The chemical problem at this site on the DUF4325 domain-containing protein from Methanimicrococcus sp. Hf6 was its mixed surface: aliphatic and aromatic side chains lay among acids, bases and amides. A helical, 92-residue minibinder had to cover the greasy parts without stranding polar groups. All structures and binding effects here came from computation, not experiment.

Target: MIIKATNHFKTGYSVEDSDILSNLIDSALANGEEKIIIDFTGIVDYCPAFFRFALTHRLEDMTREKYDERFRLIGLSELGKGAYKLTYDNMVSHYSLSPKARRELEKKLEELVQEYLY

Starting binder: MSRERLLLRVLILVFKAAIKEAEENGNEVSDEVLEILEEAKEVANGDNDDEIYSRTHKGLFQALDDFLEENGLDEEEWKELMDNLAYYMETR

Modelled complex:
């Protein structure tokens, strides 16, 4: 199955557009699609959070091998490739953390939030 | 707060931290960069449509990307921090 991004959304950075893509992927999976190709040709602006909200969060619920078999992204600009790789690698690394290491990471993130919010 | 406003606030936080590190490394931060950041803070602190938060986030992210490269900061590490913070703050 191929999802043509420009048929459905305009950006690779907005939360609204990431929700549109996530819903398209969820529908494809519910219909039994085993391979989903997402064609980003024509999308020019990206951020990592877009890919996290739409796609790479699914690494929480499946193995990396199954994820790589099921999802393929084509037509990304160099900016898009970098943004995708960053969140993909981060999600793979994140699920390698022990529970203790995860708690330590979250503590550091909360400390940073407190420093700059107050 | 909307997810769009939250993402903008996370990016502002990361950019402020990156500026501090660049200054500690001996780099001078341009007035243009500081003005871009102040304009983003005004948007984030105001009551705006989500589209305005998203467009501001896009522009600020591009400015951060340029800033990291220009100041010899590790783009991968800083963008990874941003991604972790966005996820953490949305889920807490």
């Amino acid at each position: 199955m191929i999802i043509k991004a420009t048929n459905h959304f305009k950006t690779g950075y907005s939360v609204e557009d990431s929700d549109i893509l996530s819903n398209l992927i969820d529908s494809a999976l519910a219909n039994g699609e085993e391979k989903i190709i997402i064609d980003f040709t024509g999308i020019v602006d990206y951020c990592p959070a877009f890919f996290r909200f739409a796609l790479t969060h699914r690494l929480e619920d499946m193995t990396r091998e199954k994820y790589d078999e099921r999802f393929r992204l084509i037509g990304l600009s160099e900016l898009g490739k970098g943004a995708y790789k960053l969140t993909y690698d981060n999600m793979v690394s994140h699920y390698s953390l022990s529970p203790k290491a995860r708690r330590e990471l979250e503590k550091k993130l909360e400390e940073l939030v407190q420093e700059y919010l107050y | 707060m909307s997810r769009e406003r939250l993402l903008l606030r996370v990016l502002i936080l990361v950019f402020k931290a990156a500026i501090k590190e660049a200054e500690e490394n001996g780099n001078e931060v341009s007035d243009e960069v500081l003005e871009i950041l102040e304009e983003a803070k005004e948007v984030a602190n105001g009551d705006n449509d989500d589209e305005i938060y998203s467009r501001t986030h896009k522009g600020l992210f591009q400015a951060l990307d340029d800033f990291l490269e220009e100041n010899g900061l590790d783009e991968e590490e800083w963008k990874e921090l941003m991604d972790n913070l966005a996820y953490y703050m949305e889920t807490r």

Each trial modified the baseline, meaning the best binder up to that point.

## Trial 1: F61E and Y87D

This pair ranked worse and was dropped. Binder Phe61, in helix 3, had grazed target Tyr46, Cys47 and Pro48, while Tyr87, in helix 4, had rested against target Arg52 and hydrogen-bonded to Glu60. The variant could not be placed reliably. Exchanging rings for acids may have cost packing, but neither substitution was tested alone.

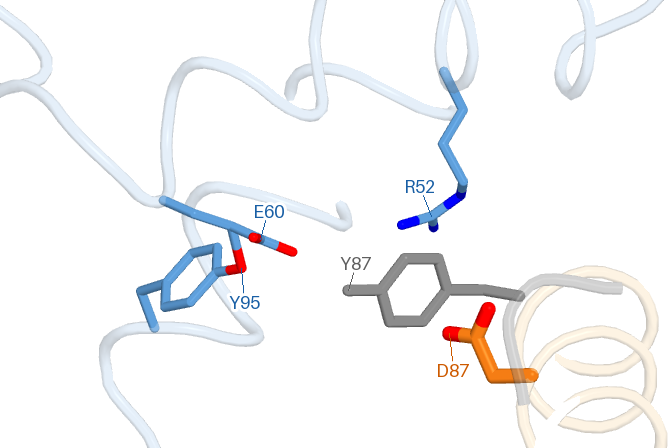
Y87D overlaid on the earlier pose, with the old side chain gray, the new one orange, and target Arg52, Glu60 and Tyr95 blue. Throughout, dashed lines are the polar contacts of just the one model drawn; the text counts only contacts that most of the models share.

## Trial 2: F61Y

The modelled interface improved, making F61Y the baseline. Where phenylalanine had only skimmed the target, tyrosine settled against target Pro48. Aromatic rings stack well on proline, and the hydroxyl may have suited a partly exposed position. Binder Tyr87 also reached target Met91 and His94, although some contacts elsewhere loosened.

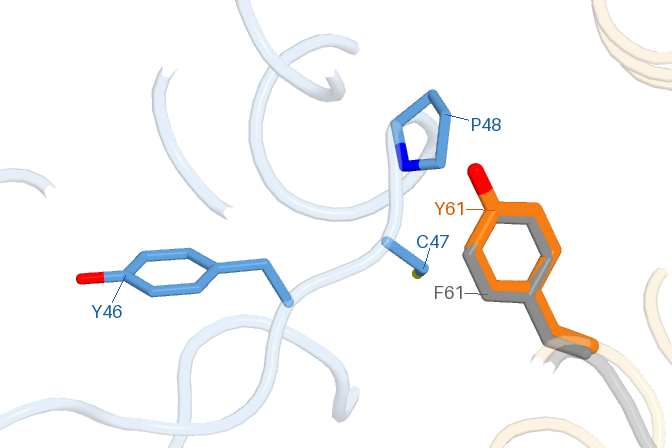
F61Y beside target Tyr46, Cys47 and Pro48.

## Trial 3: G59K

G59K was predicted to be tolerated, with no clear gain, and was not kept. Neither glycine nor lysine at this helix 3 position engaged the target consistently, so the added charge apparently had no partner.

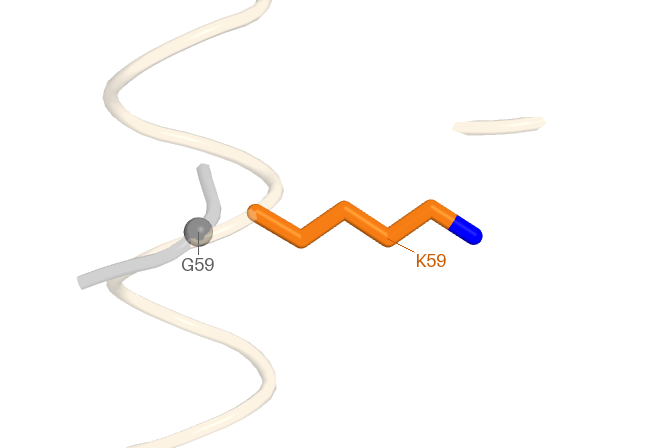
G59K, with no target residue close enough to draw.

## Trial 4: E80K

This charge reversal was expected to enhance affinity and joined the baseline. In helix 4, Glu80 had only brushed target Leu86 and Asn90. Lys80 lay against Asn90 and made a backbone hydrogen bond to it. No salt bridge appeared at this position, so closer seating may have mattered more than charge pairing.

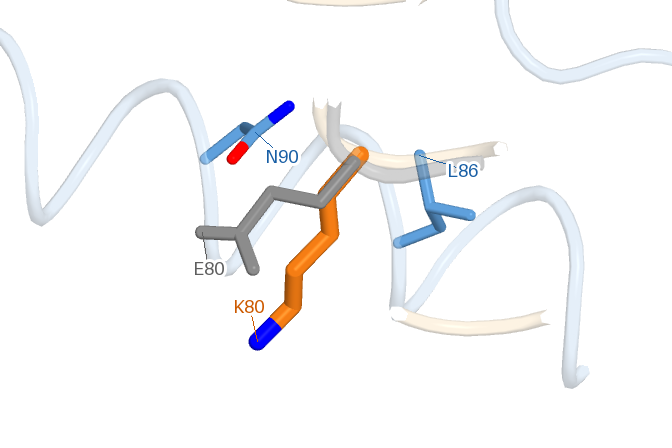
E80K near target Leu86 and Asn90.

## Trial 5: H57M

The modelled interface deteriorated sharply with H57M, which was discarded. Binder His57, in helix 3, had hydrogen-bonded to target Tyr13, whereas methionine hardly reached Tyr13 or Cys47. A flexible thioether was probably a poor replacement for the compact, polar ring.

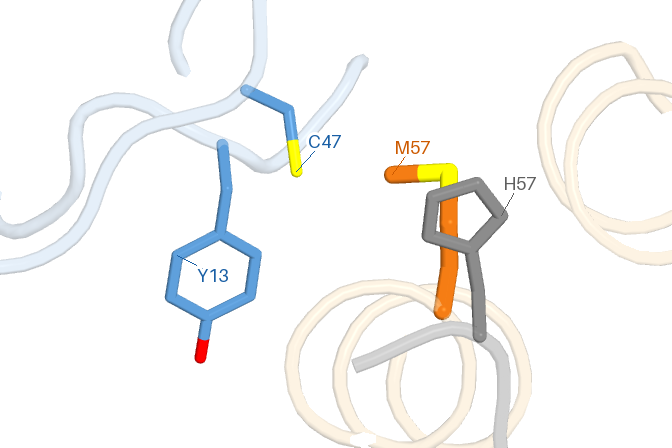
H57M with target Tyr13 and Cys47.

## Trial 6: E90S

E90S ranked far worse, leaving the baseline unchanged. Binder Glu90, in helix 4, had formed a salt bridge with target Arg52 while lying against Phe53. Serine kept the Phe53 contact but was short and uncharged, which pointed to the lost ion pair as the likely cost.

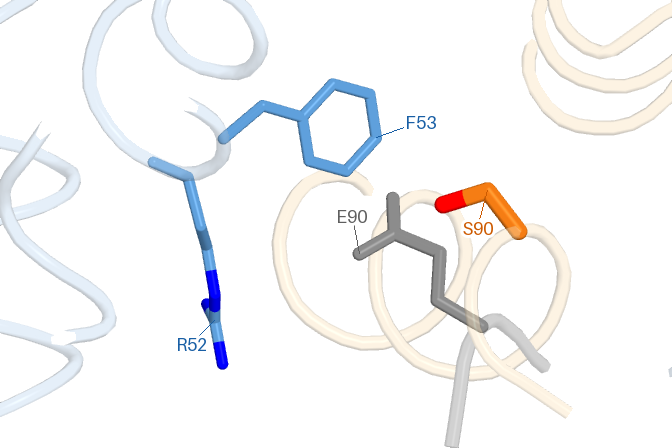
E90S next to target Arg52 and Phe53.

## Trial 7: H57Y

Predicted to be strongly damaging, H57Y was rejected. The tyrosine leaned on target Cys47 and gave up histidine's hydrogen bond to target Tyr13. As with methionine, a different contact apparently could not replace histidine's fit and polarity.

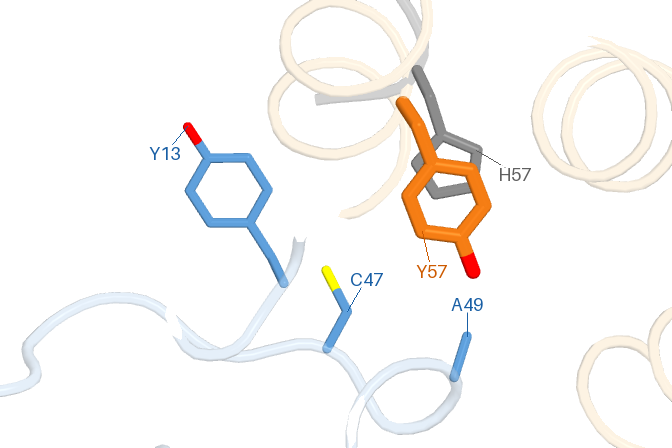
H57Y among target Tyr13, Cys47 and Ala49.

## Trial 8: H57S and L85V

Together these ranked much worse and were set aside. Binder His57 had bonded to target Tyr13, and Leu85, in helix 4, had contacted target Leu109. No dependable pose emerged for the variant. Both replacements were smaller, and valine favors helices less than leucine, but their effects could not be separated.

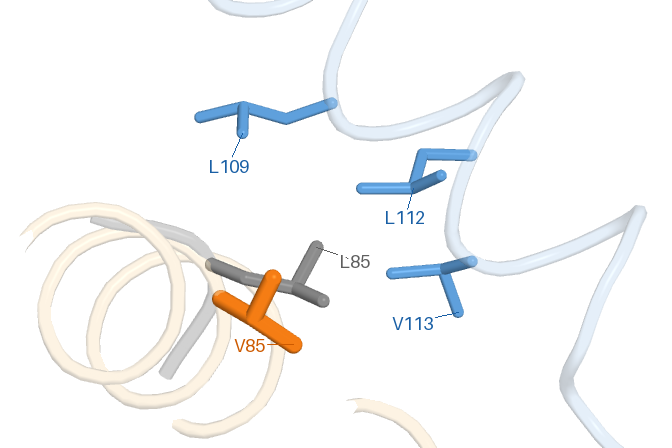
L85V facing target Leu109, Leu112 and Val113.

## Trial 9: A17V

A17V left the ranking essentially unchanged and was not adopted. Alanine and valine at this helix 1 position both touched target Tyr116, so the extra bulk seemed to add little.

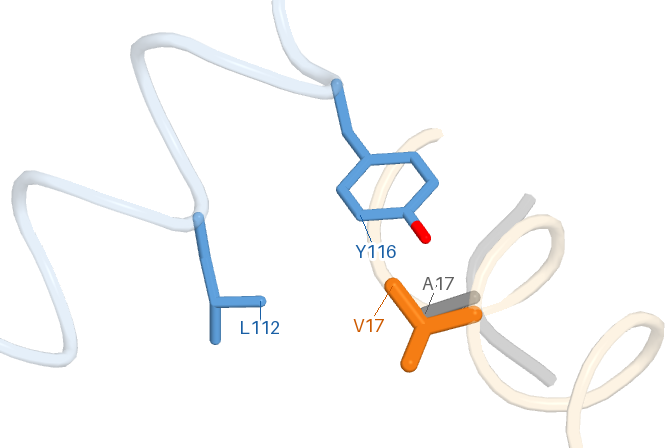
A17V near target Leu112 and Tyr116.

## Trial 10: R3E and D83P

This combination was expected to reduce affinity greatly and went no further. Binder Arg3, in helix 1, had paired with target Asp19 and covered Val15 and Phe53. Binder Asp83, in helix 4, had paired with target Arg52 and hydrogen-bonded to Asn90. The variant's pose was uncertain. Charge repulsion, lost salt bridges or a proline-distorted helix could each have contributed.

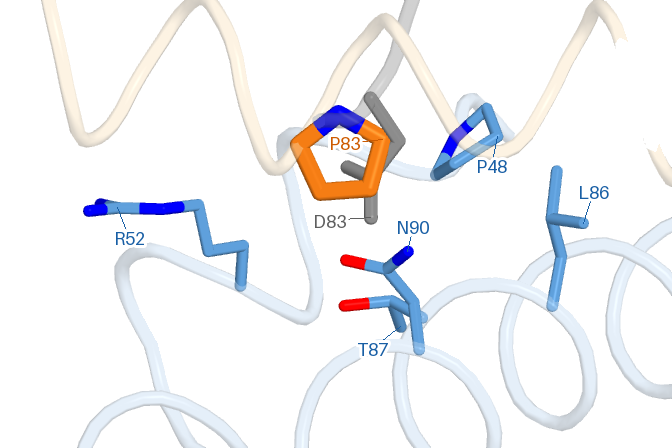
D83P with target Pro48, Arg52, Leu86, Thr87 and Asn90.

## Trial 11: E76A and Y87M

Predicted to be advantageous, these helix 4 substitutions both entered the baseline. Position 76 barely reached target Leu86 before or after. Met87 kept tyrosine's contacts with target Arg52, Met91 and His94 but lost its hydrogen bond to Tyr95. Methionine's flexibility may have helped, as may removing the acid at 76; neither was isolated.

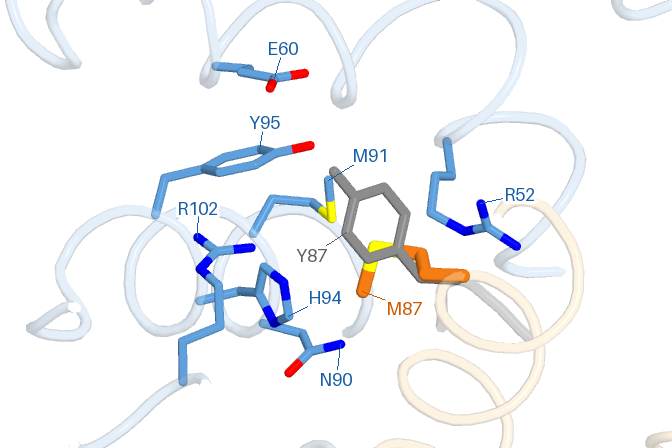
Y87M among target Arg52, Glu60, Asn90, Met91, His94, Tyr95 and Arg102.

## Trial 12: K80A and L81R

The modelled interface deteriorated, so the baseline stood. Binder Ala80 retained little of lysine's contact with target Asn90, and Arg81 found no consistent partner where leucine had met target Leu112. Either loss of packing could have been responsible, and arginine was a poor chemical match for that nonpolar patch.

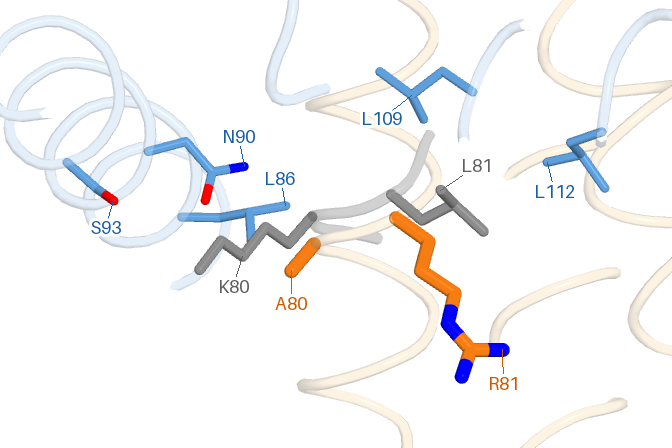
K80A and L81R with target Leu86, Asn90, Ser93, Leu109 and Leu112.

## Trial 13: K41R

With K41R the ranking hardly moved, and lysine stayed. This helix 2 position had made no lasting target contact, and arginine only grazed target Tyr118, probably too lightly to matter.

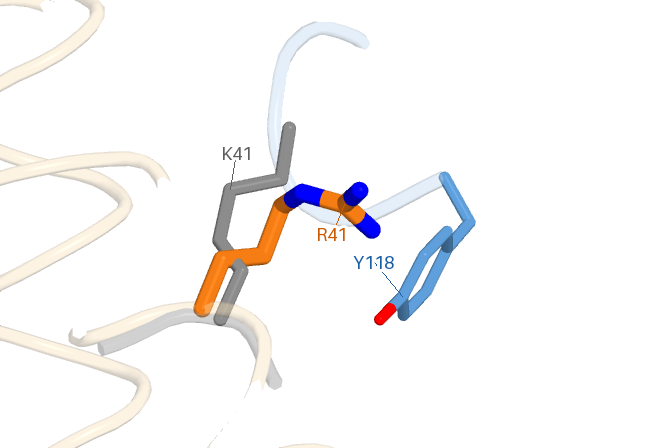
K41R near target Tyr118.

## Trial 14: L85Y

L85Y was expected to reduce affinity substantially and was not retained. Leucine had sat against target Leu109, but tyrosine met Val113 instead. Binder Leu13 lost its own contact with Val113, and binder Arg92 lost its salt bridge to target Glu110. The larger ring may have disturbed the fit along this target helix.

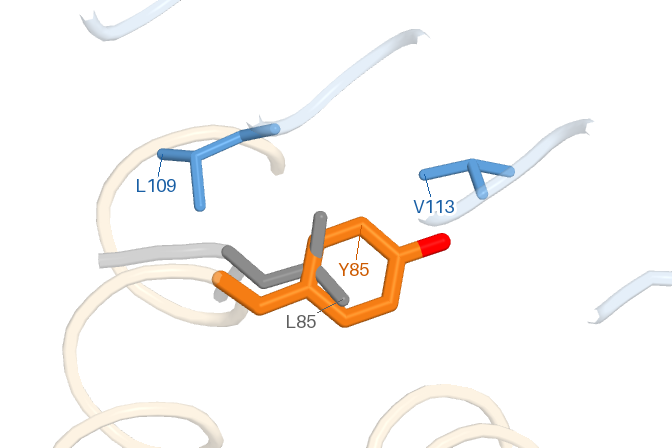
L85Y beside target Leu109 and Val113.

## Trial 15: K58F

K58F ranked better and became the baseline. In helix 3, Lys58 had made a salt bridge with target Asp45 and a backbone hydrogen bond to Tyr13. Phenylalanine gave up both, but stayed against those residues and reached target Tyr46, suggesting that aromatic packing outweighed the polar bonds. Binder His57 shifted from target Tyr13 to Cys47, so its hydrogen bond was not indispensable in this setting.

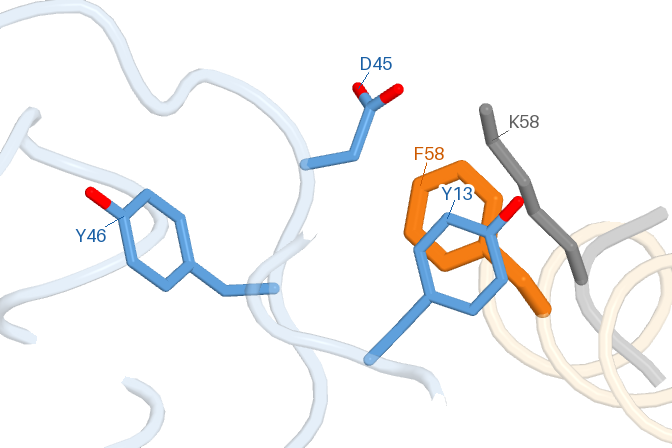
K58F against target Tyr13, Asp45 and Tyr46.

## Trial 16: K79W and L85F

These helix 4 substitutions were predicted to be damaging and were dropped. Binder Trp79 touched target Leu86, as lysine had. Phe85 spread from target Leu109 onto Leu112 and Val113, but binder Asn84 traded its hydrogen bond to target Asn90 for one to His94, and binder Met82 left target Pro48. Added bulk may have displaced the helix, though neither substitution could be blamed alone.

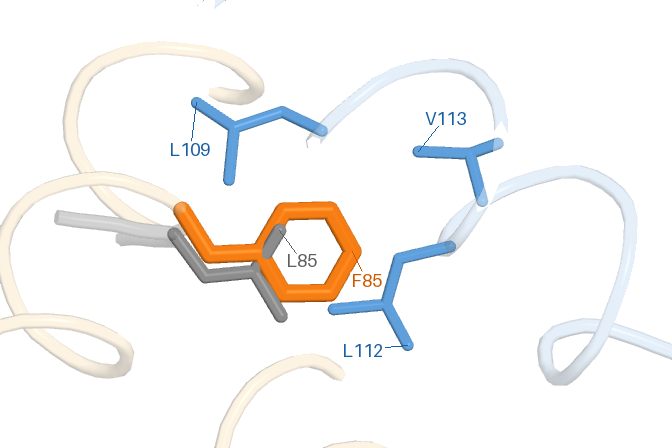
L85F with target Leu109, Leu112 and Val113.

## What the predictions favored

The best design carried K58F, F61Y, E76A, E80K and Y87M. It ranked far better than the start, with a confidently modelled interface.

Final binder: MSRERLLLRVLILVFKAAIKEAEENGNEVSDEVLEILEEAKEVANGDNDDEIYSRTHFGLYQALDDFLEENGLDEAEWKKLMDNLAMYMETR

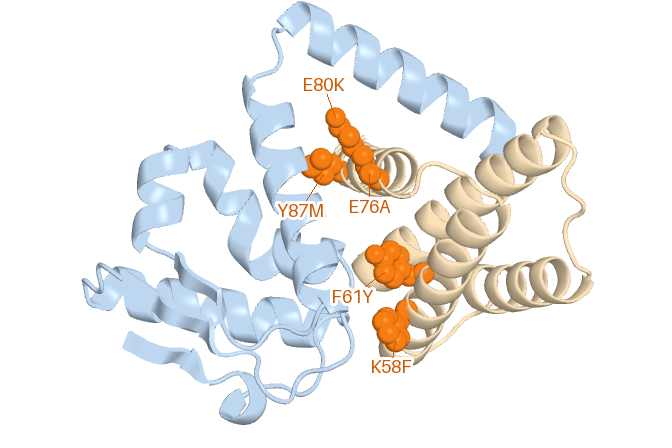
The final complex, with the target pale blue, the binder pale orange and the substituted side chains as orange spheres.

The predictions favored aromatic side chains at binder positions 58 and 61, covering target Tyr13 and the stretch from Asp45 to Pro48, with histidine kept at 57. Target Arg52 was best served by acids: Glu90 had the direct evidence, and Asp83 also paired with it. Lysine was preferred to glutamate at binder position 80, beside target Asn90, and methionine suited 87, at least alongside Ala76.

Binder Leu81 and Leu85 matched target Leu112 and Leu109, while binder Arg3 and Arg92 supplied salt bridges to target Asp19 and Glu110. The models argued against replacing His57, shortening Glu90 to serine or putting tyrosine at 85. Paired trials cast less specific doubt on acids at 3, 61 and 87, arginine at 81, proline at 83, and valine or phenylalanine at 85. The substitutions tried at 17, 41 and 59 offered no predicted gain.